Mutating a minibinder against a DUF922 domain protein

The target is a DUF922 domain-containing protein from Acetobacteraceae.

Target sequence: MDPEPRVLSPVPAATLRREAGGHDDGPFPHHLGLTVSRVEWRTDITARSRGTSRGPVCAVPAEVRLRLLHAEHTIRLAKEVPAGGCLAREVLAHERRHAELNRRTLRDAAAELRIALRAWANSVEMFAPDVATAAQLMQEDLSRALEPALARLRAAREEGHAAIDTAEEYRRLGRVCPTDQRRLRAALRVQ

Starting binder sequence: MSDDEEQEATVSNGRRLTVKSATPLFDPDDLDLPPAHEIIEEPVESPSSGAEIEAVIRLPPPS

Here is the predicted structure of the unmutated complex.
Amino acid sequence: MDPEPRVLSPVPAATLRREAGGHDDGPFPHHLGLTVSRVEWRTDITARSRGTSRGPVCAVPAEVRLRLLHAEHTIRLAKEVPAGGCLAREVLAHERRHAELNRRTLRDAAAELRIALRAWANSVEMFAPDVATAAQLMQEDLSRALEPALARLRAAREEGHAAIDTAEEYRRLGRVCPTDQRRLRAALRVQ
Amino acid sequence: MSDDEEQEATVSNGRRLTVKSATPLFDPDDLDLPPAHEIIEEPVESPSSGAEIEAVIRLPPPS
């Protein structure tokens, strides 16, 4: 089952910007929160055939294994956000919306991938010079068969994260918790 | 009599999708919006430990 994200120890806001990929001369030298989702999938195909020790084979998948891992799912806040305060709660709540989207889209993708894997494994037959080549061709064919589900996962995440990170939401986060905002901005000036 | 040998081979493939979603410090006077997230997909060179979701499909031998 997909666990909840881990909330890691805070780091300086400038460090979060670098971790988010903002090395360039971007307009925002500081980031208040970062959610990272790293999903890995691995397929193992065991192809089986009957044939002579010479000549081509007709192979089918004897076993197909799909491992889908949420290899990393973490939230990190900026050190300059007052710990345990109003703003920390607001930023964490915002990051938890990203995390829930990551979990929901992964769950939906897992369901689609299981169906696609089953359908593929039940229908495929591969002609090849030998069984090792058949297994390699099967991996390429499986990759194409799984691609629609993976494309939907990528699209759902692109659209969903953009729908969370609106200009309106960013303006709200810049105005909530005025005492903590002043403390945050004072802390950033000494950095 | 046919030369009826059962042959097997196993091949593995792995891929990774990374999404980073960042919340910038927003200056109300700044009209530019930061990049909201980054999506990266890449091959996996070594397997990560731990499996959270696994599907295994075994097929019967051909009849």

All structures and changes in binding described here are computed predictions, not measurements.

Round 1 makes D30S/P34A/E41D in the binder, and the predicted affinity is about the same as that of the starting design, which remains the running best. The loop residue at 30 has little contact either way, while A34 loses proline's packing on target F28 and Y170. In the second strand, D41 no longer reaches target W41 but keeps the salt bridge to target R154, which may be the more useful contact.

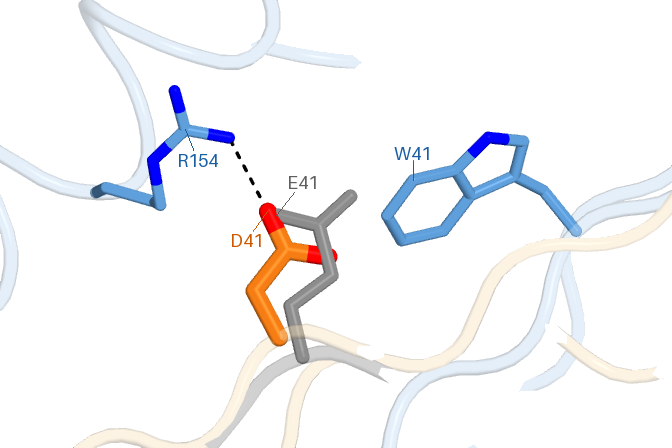
Binder mutation E41D beside target W41 and R154, with the old side chain gray, the new one orange and target residues blue. Each close-up shows one of several predicted models, with close polar atoms joined by dashes; some don't hold up in repeat predictions, and the text doesn't count them.

Round 2 tries Q7R. The mutant should bind about as well as the running best, and it is set aside. This first-strand residue stops packing on target V131 but keeps its hydrogen bonding to target S49. That pairing runs backbone to backbone, which probably explains why the side chain can change.

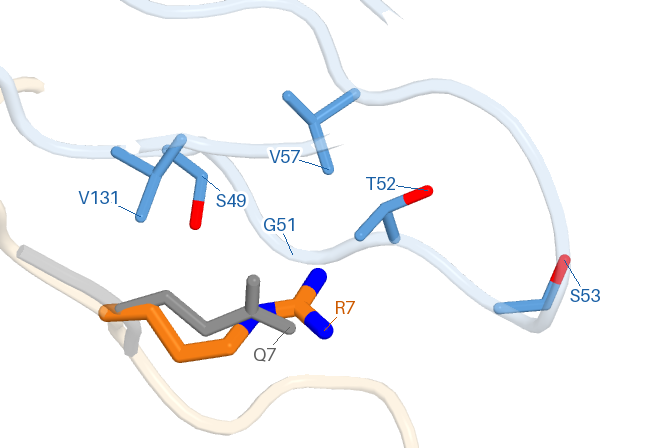
Q7R near target S49, T52 and V131.

Round 3 evaluates E6Y/Q7R/I53K, and the prediction is neutral, so nothing is kept. Y6, in the binder's short helix, gives up packing and a salt bridge with target R48, and R7 behaves as before. In the third strand, K53 retains backbone pairing with target L68 and packing on A110, but no longer packs on L68. Together these losses appear tolerable.

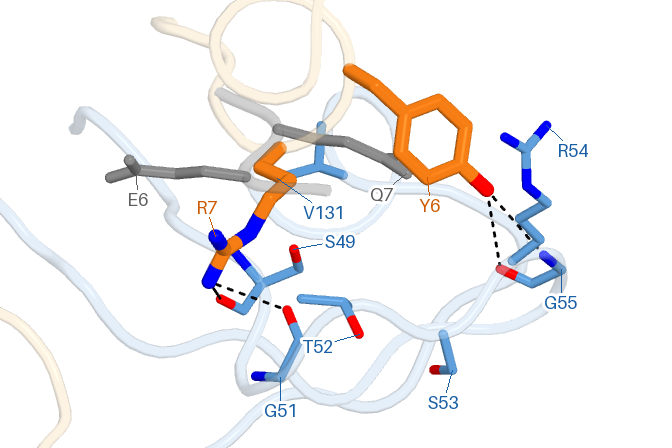
Q7R and E6Y near target S49, T52 and V131.

Round 4 introduces R15G/A36L. The predicted affinity is higher, and this variant becomes the running best. G15, in the first strand, loses arginine's packing on target W41 while preserving the backbone pairing. In the second strand, A36 only grazed the target, whereas L36 packs on target F28. Leucine against an aromatic ring is a plausible source of the gain, although neither mutation is tested alone.

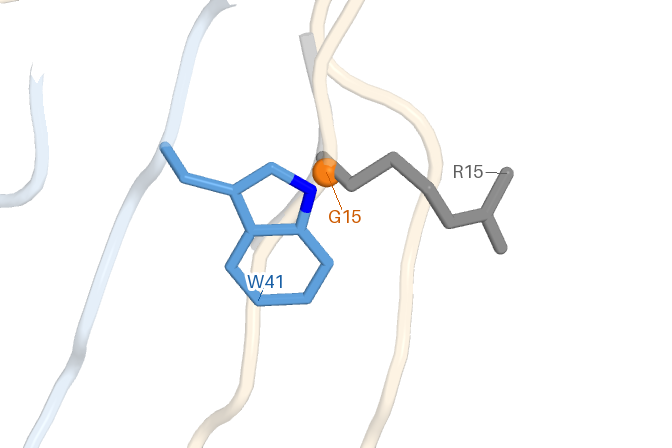
R15G beside target W41.

Round 5 tests I53Y, which should bind more avidly than the running best and is carried forward. Isoleucine packed on target L68 and A110. Tyrosine keeps both contacts and the backbone pairing, and also reaches target D2, L106 and R107. Its neighbors join in, with binder A51 packing on target R67 and binder E52 pairing with target L68. The large ring seems to fill the space between a target strand and helix more fully than isoleucine or lysine.

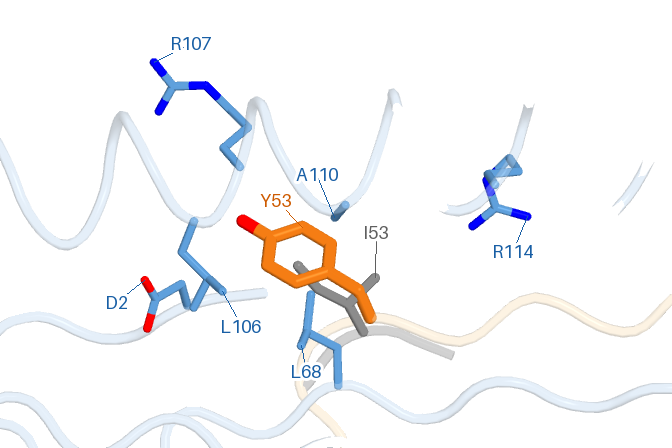
I53Y among target D2, L68, L106, R107 and A110.

Round 6 examines A55V, and the computed effect on binding is neutral, leaving the running best unchanged. Like alanine, valine pairs with the backbone of target L66 and packs on R114, and it adds a contact with target L117. There is evidently room in the third strand for the larger residue, but the extra packing brings no clear benefit.

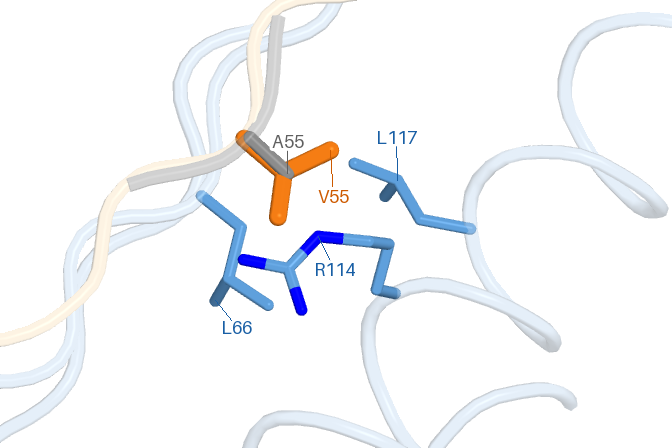
A55V beside target L66, R114 and L117.

Round 7 makes E8H/E54A. The predicted affinity is lower than that of the running best, and the pair is dropped. H8 still packs on target T46 and R48 but loses the salt bridge to R48. A54 loses packing on target R65 and R67, the salt bridge to R65 and a backbone hydrogen bond to R114. Both mutations remove an acid facing arginine, a likely cost, though their shares cannot be separated.

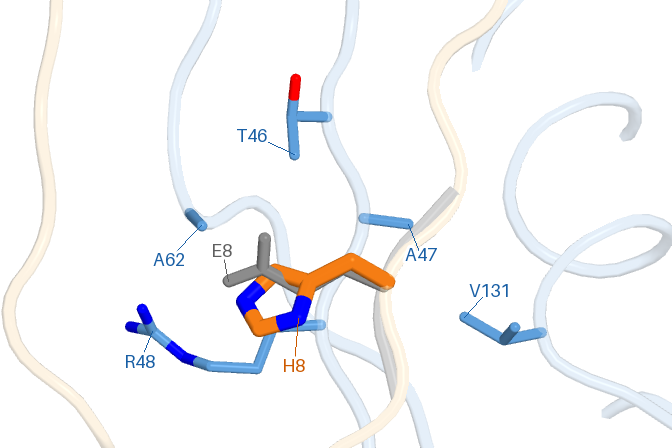
E8H near target T46 and R48.

Round 8 combines S21K/D27E/E41K, which should bind less avidly than the running best and is discarded. K21 trades a hydrogen bond to target H161 for packing there and a salt bridge to target D165. E27, in a loop, gains a salt bridge to target R185. K41, however, loses both the packing on target W41 and R154 and the salt bridge to R154. Since aspartate was tolerated at 41, the charge reversal is a reasonable suspect, though a bulky lysine at 21 could also contribute.

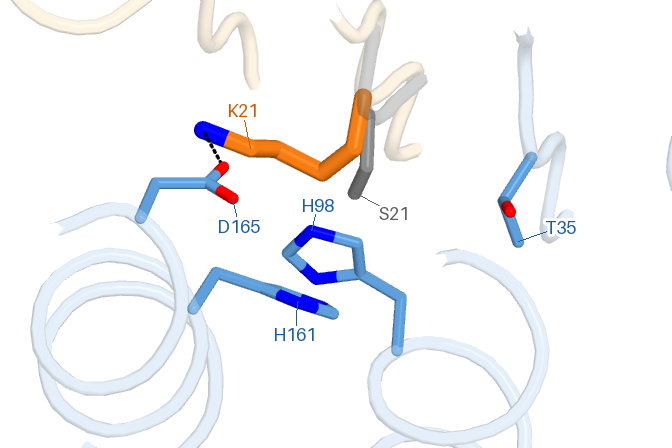
S21K among target T35, H98, H161 and D165.

Round 9 evaluates L25D/G50F/A51L, and the prediction is unfavorable, so the running best stands. D25 keeps the loop's contacts with target H30 and L32 and replaces packing on R185 with a salt bridge. F50 adds packing on target L69, L51 still rests on target R67, and binder S48 loses a hydrogen bond to target E40. Placing a charge against L32 may be costly, as may removing a flexible loop glycine, but the contacts do not settle the cause.

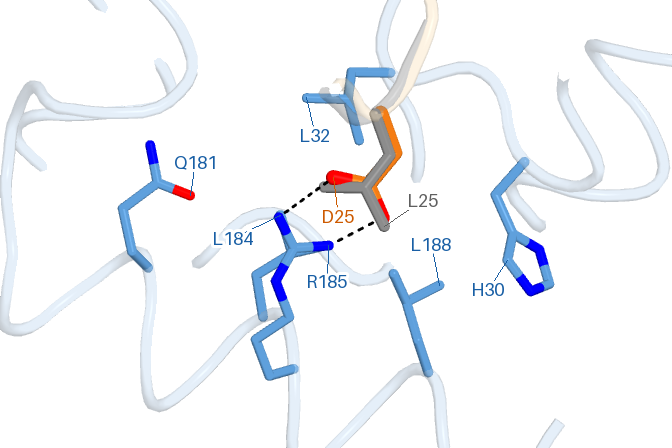
L25D near target H30, L32 and R185.

Round 10 tries Q7Y/P47E. Affinity is predicted to stay about level with the running best, and neither mutation is retained. Y7 holds the contacts with target S49 and V131 and adds packing on T52, while E47 largely loses the loop proline's contact with target R42. Small effects could cancel, but position 7 again appears permissive.

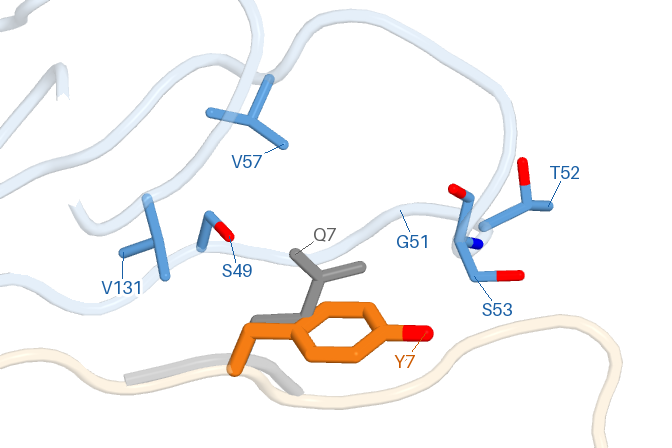
Q7Y near target S49, T52 and V131.

Round 11 introduces N13Q/H37F/V44I. The mutant should bind more avidly, and it takes over as the running best. Q13 keeps its backbone pairing with target T43 and packing on Q139, gaining a hydrogen bond to T43 and losing one to S143. F37 packs on target E158 as well as the H161 and A162 that histidine touched. I44 rests on target E40, where valine had no steady contact. Broader nonpolar packing may explain the gain, which belongs to the three mutations jointly.

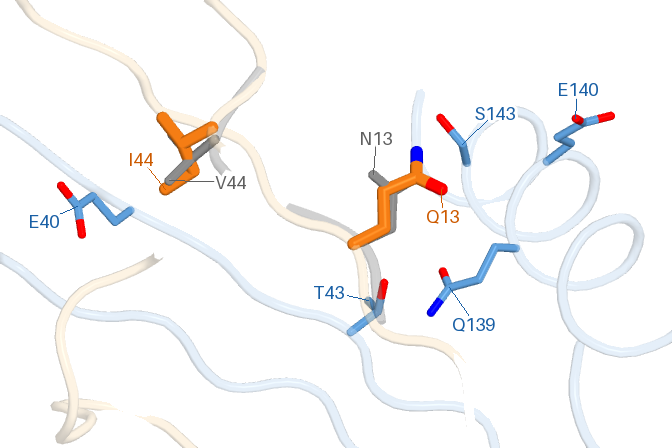
N13Q and V44I with target E40, T43, Q139 and S143.

Round 12 examines P34R, and the predicted effect is neutral, so proline stays. Both residues only brush target Y170 from the loop. Together with the earlier alanine variant, this suggests that little depends on the side chain at 34.

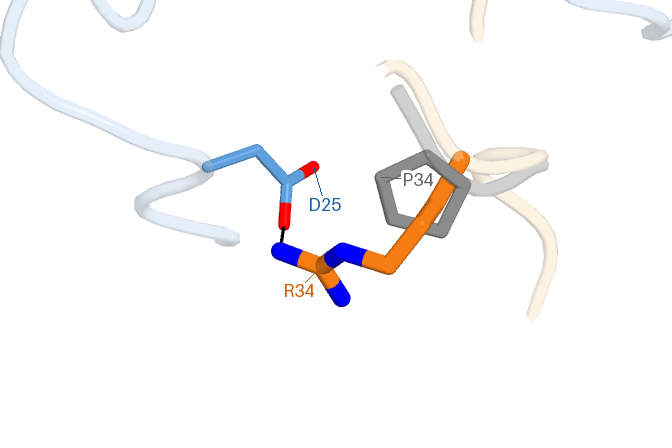
P34R near target D25.

Round 13 makes P24Y/A55V. The predicted affinity is lower than that of the running best, and the pair is not kept. V55 again adds contact with target L117. Y24, at the end of the first strand, keeps target Y170 but leaves F28 for P29 and H31. Nearby, binder A22 loses packing on target H31, and binder T23 loses a hydrogen bond to target H94. Because A55V alone was neutral on an earlier running best, P24Y is the likelier cause, perhaps because the compact proline holds this segment in place.

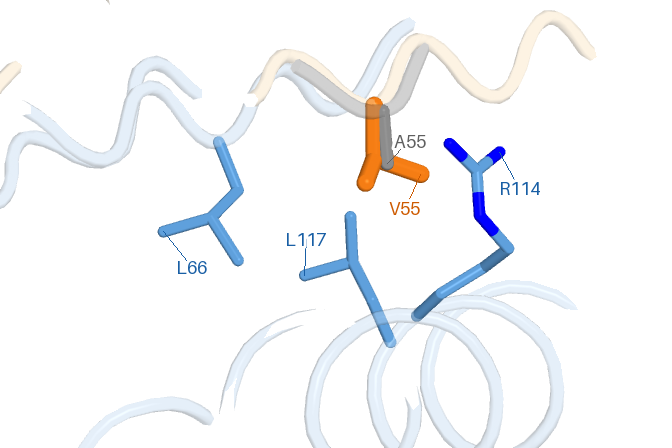
A55V with target L66, R114 and L117.

Round 14 tests G14S/P47I/E52D, which should bind more avidly than the running best and replaces it. S14 packs on target R42, which glycine scarcely reached. I47 extends the loop's contact from R42 alone to target E40 and W41 as well. D52 keeps its backbone pairing with target L68, adds packing on M1 and D2, and exchanges packing on H70 for a hydrogen bond to its backbone, although it remains near the like charge of target D2. Better coverage of the target strand around R42 may help, but no mutation is isolated.

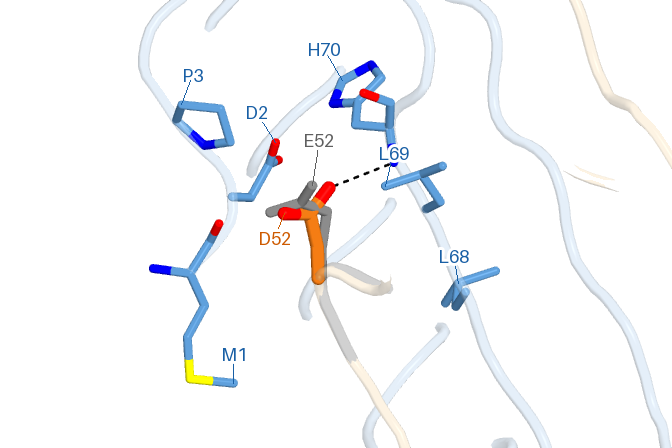
E52D among target M1, D2, L68, L69 and H70.

Round 15 evaluates E45S, and the prediction is neutral, so the running best is unchanged. Both glutamate and serine make only glancing contact with target R42 from this loop, so there is presumably little to lose or gain.

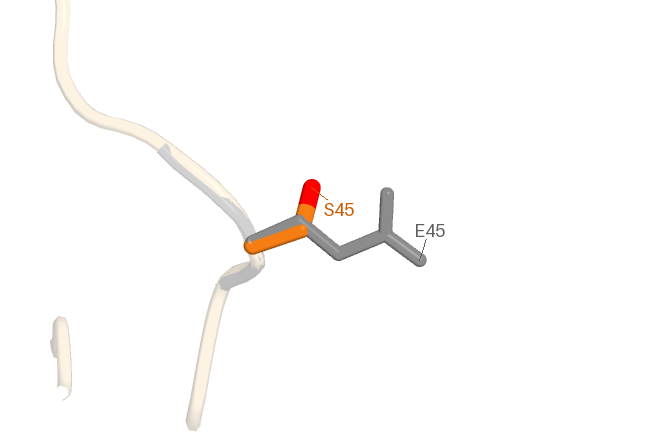
E45S, with no target residue close enough to be drawn.

The overall best design comes from round 14 and carries N13Q/G14S/R15G/A36L/H37F/V44I/P47I/E52D/I53Y. Its modelled interface is confident, and it is predicted to bind far better than the starting design.

Final binder sequence: MSDDEEQEATVSQSGRLTVKSATPLFDPDDLDLPPLFEIIEEPIESISSGADYEAVIRLPPPS

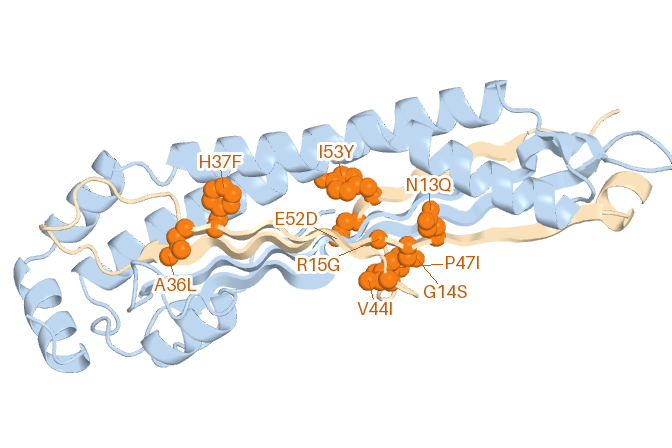
The final complex, with the target pale blue, the binder pale orange and side chains that differ from the start as orange spheres.

The predictions favor a binder that pairs backbone to backbone with two target strands, using binder residues 7 to 25 along target S49 to H30, and binder residues 52 to 59 along target L68 to A62. Within this framework, the best-supported preference is a large aromatic residue at binder position 53, reaching target L68, L106, R107 and A110. Nonpolar side chains also appear favored at 36 against target F28, at 37 against target E158, H161 and A162, and at 44 and 47 near target E40, although each arrived with other mutations.

Acids at binder positions 8, 41 and 54 seem worth keeping opposite target R48, R154 and R65, as do proline at 24 and leucine at 25. Positions 7, 34 and 45 tolerate the substitutions tried, and 55 accepts alanine or valine. The predictions argue against removing or reversing those acids, putting a bulky ring at 24, or relying on new salt bridges alone, since those formed at 21, 25 and 27 all occur in variants expected to bind more weakly.